Substitutions at a nanobody interface

The target is a formylmethanofuran dehydrogenase subunit E domain-containing protein from Methanosarcinaceae.

Target sequence: MVTEISLNTICGHTTKVIATKEGKNTRIHIDTTCEKLKKWGTDFDMEMKDLMGGSETVLAQKTDKAPLTPTCFVPTTVMNACWLENGMISKNLAREMGKMEIIFDKLE

Starting nanobody, numbered sequentially along the chain: EVQLVESGGGLVQPGGSLTLSCAASGFTVSSHPSAWYRQAPGKKRELVAGIMSDGDTFYMDSVKGRFTISRDNAKNSVYLQMNSLRAEDTAVYYCATVIYYINGEKKQLDLYMLWGQGTLVTVSS

This is the structural model for those sequences.
């Protein structure tokens, strides 16, 4: 089973997050043109404890060592991909929705 | 509607045991990951143990070998068996479940972390 999520964000980089369940862990691979993400790390495992969030997750630890722009969606995208691979979000509902997006309704 | 209610907290001597219960209502607990967290006074809330929907469990190092998380699907409940209790285990314990469902008429996804109110465990002579 696999989850692939492409990001279409204002930063202009091409980024795809690929999550694969491997035993109790979820393997993450990030295909990206962003050099900050390459330093942050594009290949790592998420353990079951990391799926619950908080300051002790591997995502928080990676960000402490290699900060990302605060508006970067990749850490949240990784978590969503892991939740999909672990049945915490229904893949059928995700297919029906097709996408998540931020909509700029009013900028004056 | 959807609710988690913890029980089983109390005063116990070091080396003693307690069983915490988390009763779920309004949803089927076995369809979702559940976890126990704890928060001591002046400390951040910390993860203790979890159980995934497929039944896989995990434990933080501070409780491994002493605590056991389990689930009873017939009672729609999650449990934390705490053995060999220590003073540092004193905390308010919270049950949490990651839940979602479609709001059927509007087909909206309701996705959130559901928390109980907590139950106090005091380990003291």
């Amino acid at each position: 089973m696999v989850t692939e999520i492409s990001l279409n964000t204002i930063c202009g980089h091409t980024t795809k997050v690929i999550a694969t369940k491997e035993g109790k862990n979820t393997r993450i691979h990030i295909d990206t043109t962003c050099e900050k993400l390459k330093k942050w790390g594009t290949d790592f495992d998420m353990e079951m404890k990391d799926l619950m969030g908080g300051s002790e997750t591997v995502l928080a630890q990676k960000t402490d060592k290699a900060p990302l722009t605060p508006t970067c969606f990749v850490p949240t995208t990784v978590m969503n991909a892991c939740w999909l691979e672990n049945g915490m979000i229904s893949k059928n509902l995700a297919r029906e929705m097709g996408k998540m997006e931020i909509i700029f309704d009013k900028l004056e | 509607e959807v609710q988690l209610v913890e029980s089983g907290g109390g005063l116990v001597q070091p080396g003693g045991s307690l069983t915490l219960s988390c009763a779920a209502s309004g949803f089927t607990v076995s369809s979702h990951p559940s976890a126990w967290y704890r928060q001591a006074p002046g400390k951040k809330r910390e993860l203790v143990a979890g159980i995934m929907s497929d039944g896989d469990t995990f434990y933080m190092d501070s409780v491994k070998g002493r605590f056991t998380i389990s689930r009873d699907n017939a009672k729609n409940s999650v449990y934390l068996q705490m053995n060999s209790l220590r003073a540092e285990d004193t905390a308010v314990y919270y049950c949490a479940t990651v839940i979602y469902y479609i709001n059927g008429e509007k087909k909206q996804l309701d996705l959130y972390m559901l928390w109980g109110q907590g139950t106090l465990v005091t380990v003291s002579s």

Every structure and verdict on binding here comes from computation, not experiment.

What happens if the starting binder takes Asp56Trp, Val98Ala and Tyr100Phe? In CDR2, Asp56 lies against target Lys24 and Met48. In CDR3, Val98 meets target Trp83 and Met88, while Tyr100 covers target Met88, Ile89 and Ser90.

Prediction: The modelled interface deteriorates, and the starting design remains the current lead. No reliable pose emerges, though alanine may leave a hydrophobic gap.

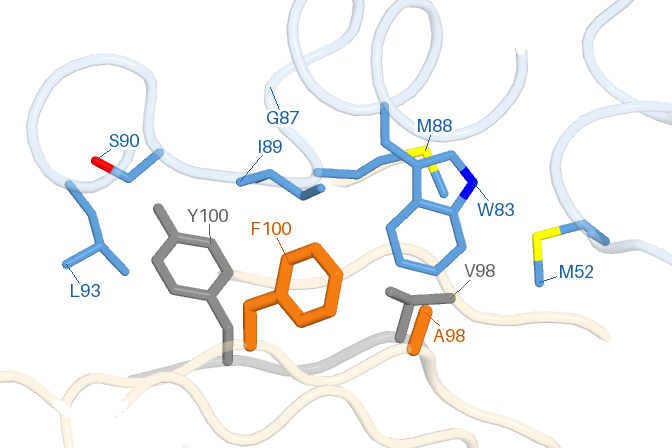
Tyr100Phe and Val98Ala near target Trp83, Met88 and Ile89, with old side chains gray, new ones orange and target residues blue. Each close-up shows one of several predicted models, with close polar atoms joined by dashes; the discussion ignores those that don't recur across predictions.

How does the binder take Phe58Tyr with Val98Leu? Phe58, in CDR2, rests on target Met48, Lys49 and Met52, and Val98 on target Trp83 and Met88.

Prediction: This design comes out far behind, with no dependable placement. The added hydroxyl or the larger leucine could crowd the target's methionines.

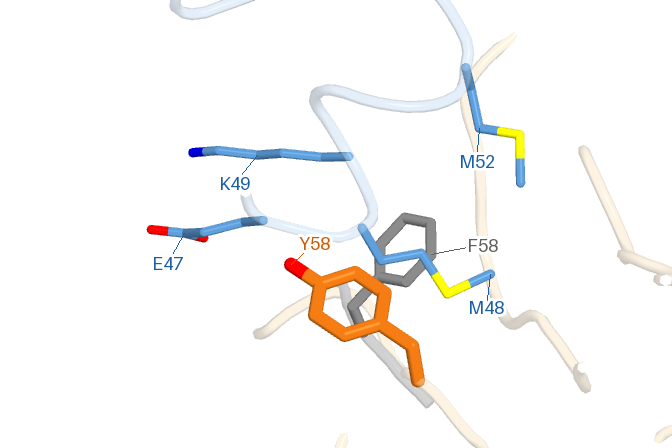
Phe58Tyr beside target Met48, Lys49 and Met52.

What about Asp56Leu with Phe58Asn, replacing two binder residues that share target Met48?

Prediction: The pair is expected to be very damaging. The new contacts are uncertain, but a small polar amide seems a poor replacement for a ring lying on methionines.

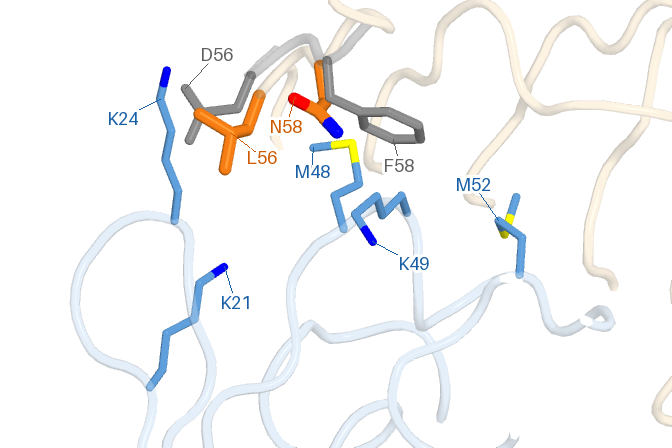
Phe58Asn and Asp56Leu near target Lys24, Met48 and Met52.

How do Ala35Ser and Phe58Met fare? Ala35, in CDR1, only grazes target Met52, which binder Phe58 also contacts.

Prediction: The modelled interface deteriorates sharply, leaving no trustworthy pose. Methionine is hydrophobic, so any cost at position 58 may come from losing the flat, rigid ring.

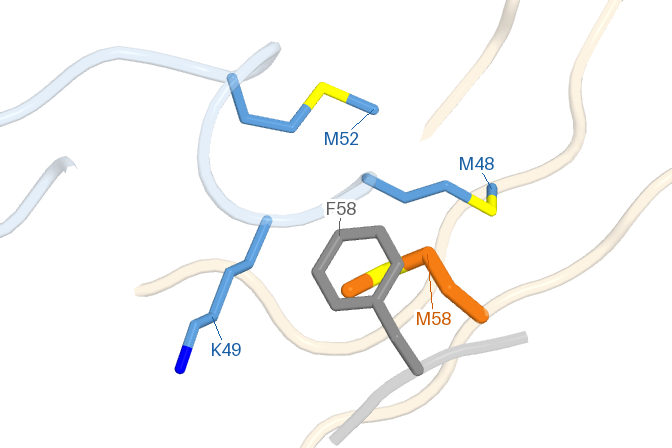
Phe58Met beside target Met48, Lys49 and Met52.

What follows from Ala35Tyr with Thr57Gln? Binder Ala35 brushes target Met52, and Thr57 in CDR2 lightly touches target Lys24 and Met48.

Prediction: The design falls far behind and cannot be placed with confidence. Tyrosine may need more room than position 35 offers.

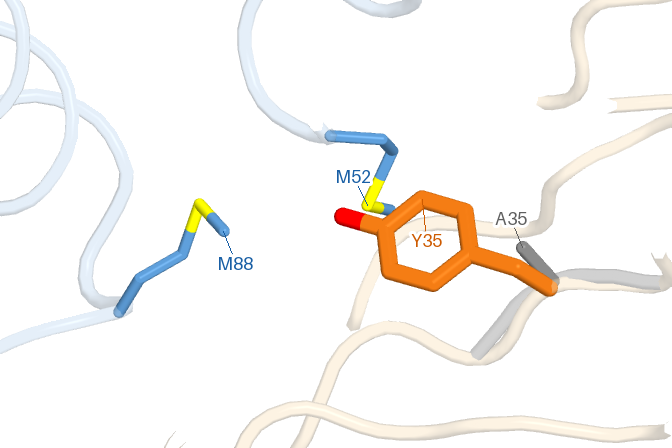
Ala35Tyr laid onto the earlier design's pose, near target Met52 and Met88.

And Ser34Asp, Phe58Ala and Leu111Phe together? Ser34 in CDR1 has no stable contact, Phe58 covers the patch around target Met48, and Leu111 in CDR3 meets target Trp83 and Ile89.

Prediction: The combination is computed to be highly damaging, and its pose is unresolved. Removing the ring at 58 is a plausible cause, though the other substitutions may contribute.

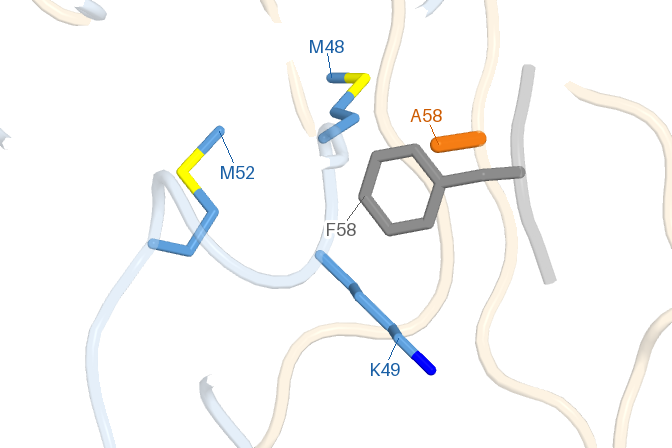
Phe58Ala beside target Met48, Lys49 and Met52.

Where do Ser53Met, Phe58Tyr and Tyr100Arg leave the binder? Ser53 in CDR2 has no regular partner, Phe58 touches target Met48, Lys49 and Met52, and Tyr100 spans target Met88 to Ser90.

Prediction: They are tolerated, finishing about level, and the current lead stays. Binder Met53 reaches target Gly87, while Arg100 hydrogen-bonds to that glycine's backbone and touches target Met88. Binder Met60 gains target Glu56, but Tyr58 loses target Met52 and Ile102 loses target Leu93. Gains may offset losses, and tyrosine at 58 is evidently acceptable in some company.

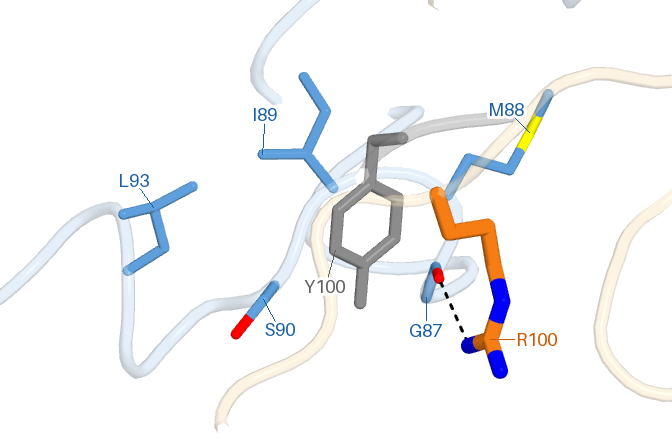
Tyr100Arg near target Gly87, Met88 and Ile89.

What do Met52Tyr, Ser53Leu and Phe58Ile do in CDR2? The binder's own Met52 joins Phe58 against target Met48, while Ser53 makes no lasting contact.

Prediction: The modelled interface deteriorates greatly. No convincing pose remains, perhaps because both side chains around target Met48 change shape at once.

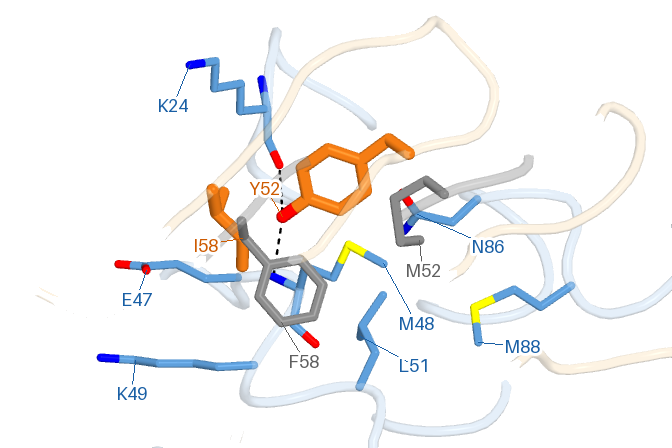
Met52Tyr and Phe58Ile near target Met48, Lys49 and Leu51.

How does CDR3 respond to Tyr100Ser with Tyr101Pro? Tyr100 lies along target Met88, Ile89 and Ser90, whereas Tyr101 has no consistent partner.

Prediction: This design comes out ahead and becomes the current lead. The pose shifts, with Pro101 settling on target Leu93 and Ser100 skimming target Gly87 to Ser90. Binder Ile102 leaves target Leu93, and Leu111 leaves target Ile89. A small residue beside a rigid proline may let the loop sit more favorably.

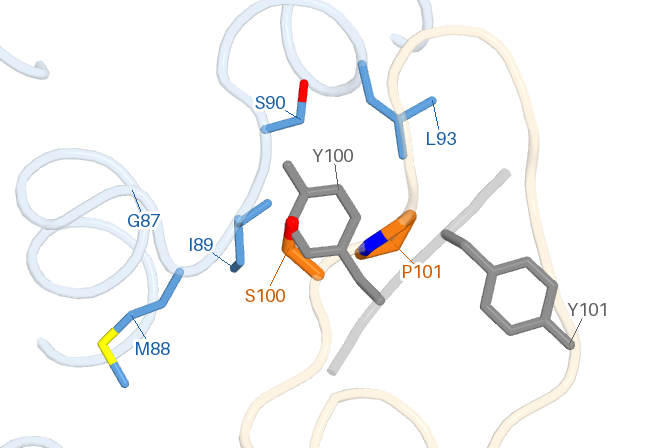
Tyr100Ser and Tyr101Pro near target Ile89, Ser90 and Leu93.

Further along CDR3, what comes of Ile102Glu and Gly104Pro? Ile102 now lacks a stable contact, and Gly104 just reaches target Glu96.

Prediction: The modelled interface improves, and both substitutions are kept. Pro104 rests against target Glu96, while Glu102 finds no firm partner in this model. Proline may stiffen the loop, and glutamate may suit an exposed position better than isoleucine.

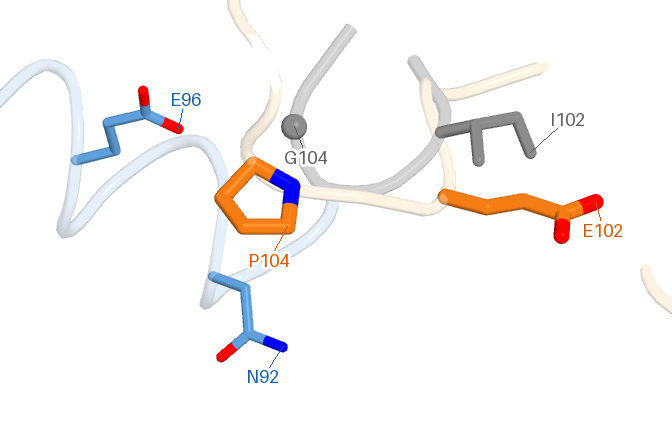
Gly104Pro and Ile102Glu near target Asn92 and Glu96.

What is the effect of Asn103Lys with Leu111Ile? In the current lead's CDR3, Asn103 holds no contact, and Leu111 again touches target Ile89.

Prediction: The pair is tolerated, with little change, and is not carried forward. Lys103 grazes target Leu93, and Ile111 meets target Trp83 as well as Ile89. These additions apparently count for little.

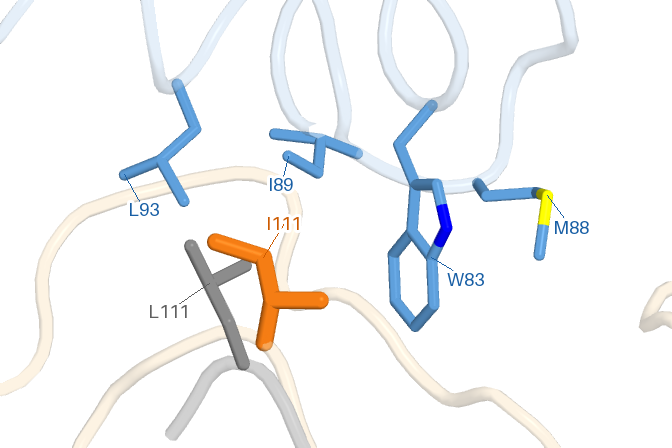
Leu111Ile near target Trp83 and Ile89.

What if Leu111Ile comes with Ser31Asp and Tyr112Glu instead? Leu111 touches target Ile89, but neither Ser31 in CDR1 nor Tyr112 in CDR3 steadily engages the target.

Prediction: The design comes out behind. Ile111 again reaches target Trp83 and Ile89, and neither acidic residue finds a partner. The contacts do not explain the loss, though the previous design casts suspicion on the two acidic substitutions.

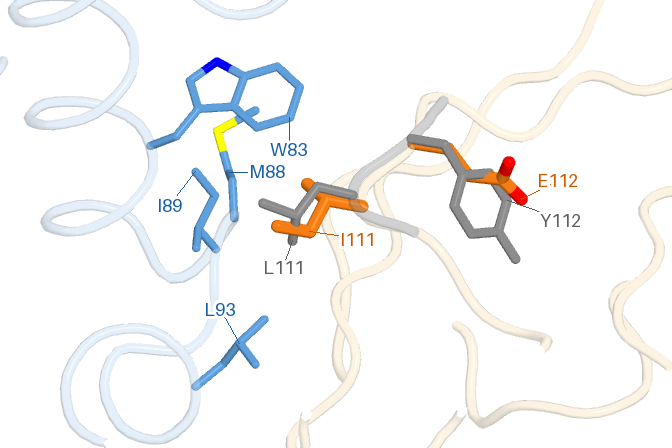
Leu111Ile and Tyr112Glu near target Trp83, Met88 and Ile89.

With CDR3 remodelled, how do Met52Tyr and Phe58Ile perform? Both original residues touch target Met48, and Phe58 also reaches target Lys49 and Met52.

Prediction: They are expected to be severely damaging. Tyr52 and Ile58 contact only target Met48, which binder Asp56 now loses. Branched isoleucine probably cannot span the surface that the ring covers.

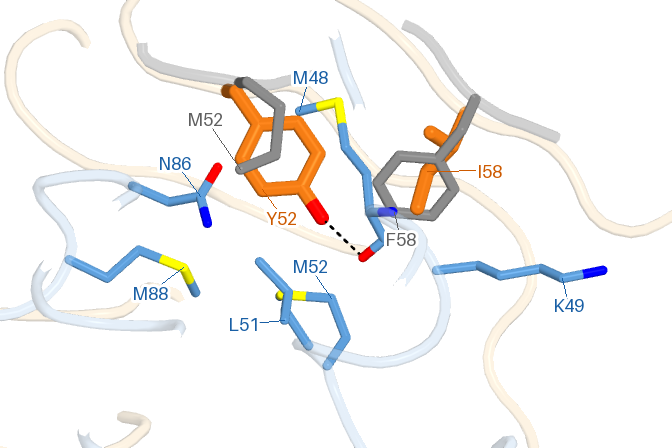
Met52Tyr and Phe58Ile near target Met48, Lys49 and Met52.

What should we expect from Pro33Ala, Ile99Leu and Asn103Lys? Pro33 in CDR1 sits on target Met88, while Ile99 and Asn103 in CDR3 have no persistent contacts.

Prediction: The set is computed to be advantageous and gives the new current lead. Ala33 only brushes target Met88, Leu99 has no stable partner, and Lys103 skims target Leu93 and Glu96. Such light contacts leave the gain unexplained.

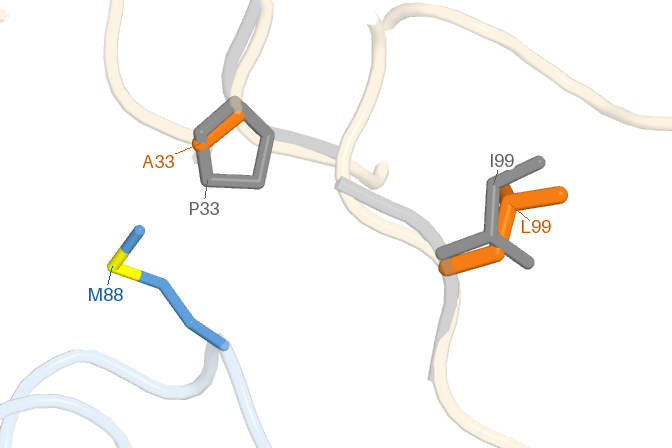
Pro33Ala and Ile99Leu with target Met88.

How about Asp54Ser and Asp56Thr in CDR2? Asp54 grazes target Lys21, and Asp56 leans on target Lys24 and Met48.

Prediction: The modelled interface deteriorates. Thr56 keeps the same partners, while Ser54 loses its contact. Removing negative charges near the target's lysines may cost electrostatic attraction.

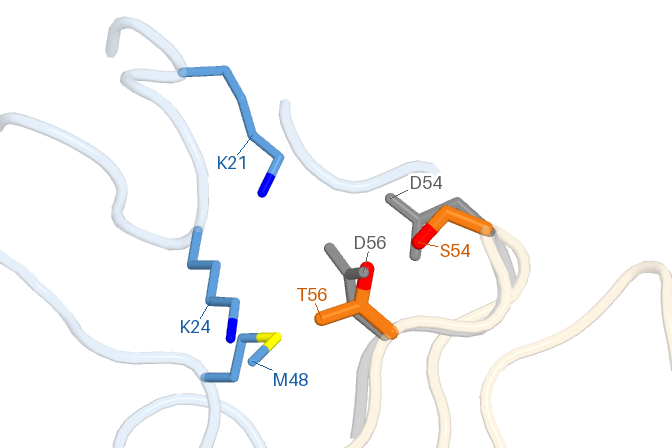
Asp56Thr and Asp54Ser near target Lys21, Lys24 and Met48.

What do Phe58Leu and Glu102Asp bring? Phe58 still covers target Met48, Lys49 and Met52. In the current lead, Glu102 hydrogen-bonds to target Ser90 and Asn92, and backbone to backbone with target Leu93.

Prediction: This design comes out behind. Leu58 misses target Met52, and framework Met60 loses target Lys49. Asp102 keeps the bonds to target Ser90 and Leu93 but merely rests against Asn92. Shorter reach at either position could be responsible.

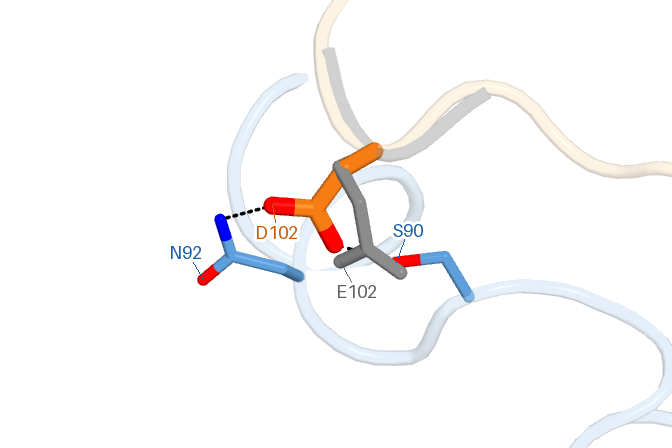
Glu102Asp near target Ser90 and Asn92.

The best design overall carries Pro33Ala, Ile99Leu, Tyr100Ser, Tyr101Pro, Ile102Glu, Asn103Lys and Gly104Pro, and comes out far ahead of the start in the prediction, with a confidently modelled interface.

Final sequence: EVQLVESGGGLVQPGGSLTLSCAASGFTVSSHASAWYRQAPGKKRELVAGIMSDGDTFYMDSVKGRFTISRDNAKNSVYLQMNSLRAEDTAVYYCATVLSPEKPEKKQLDLYMLWGQGTLVTVSS

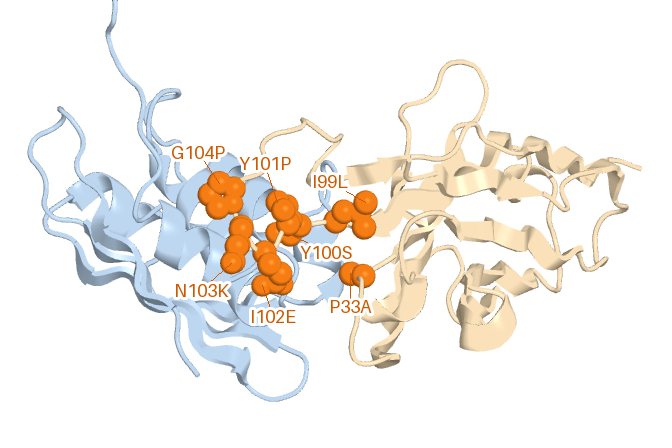
The final complex, with the target pale blue, the binder pale orange and side chains that differ from the start as orange spheres.

What, then, does this target want from a binder? The predictions favor broad hydrophobic cover around target Met48, Lys49 and Met52. Binder Phe58 supplies it, helped by Ala35, Met52 and framework Leu47 and Met60, while framework Tyr37 hydrogen-bonds to the backbone of target Met52. Aspartates at binder positions 54 and 56 appear to suit the nearby target lysines.

In CDR3, they favor small Ser100 bonding to the backbone of target Ser90, Glu102 reaching target Ser90 and Asn92, and prolines at 101 and 104 against the helix bearing target Leu93. Binder Val98, Tyr112 and Met113 give nonpolar cover to target Trp83 and the neighboring Met88 and Ile89.

The predictions disfavor designs that remove the aromatic ring at binder position 58, replace Ala35 or Val98, strip the CDR2 aspartates, or add acids at 31 and 112. Because these substitutions always come in groups, each preference is an inference, with the case for an aromatic residue at 58 recurring most often.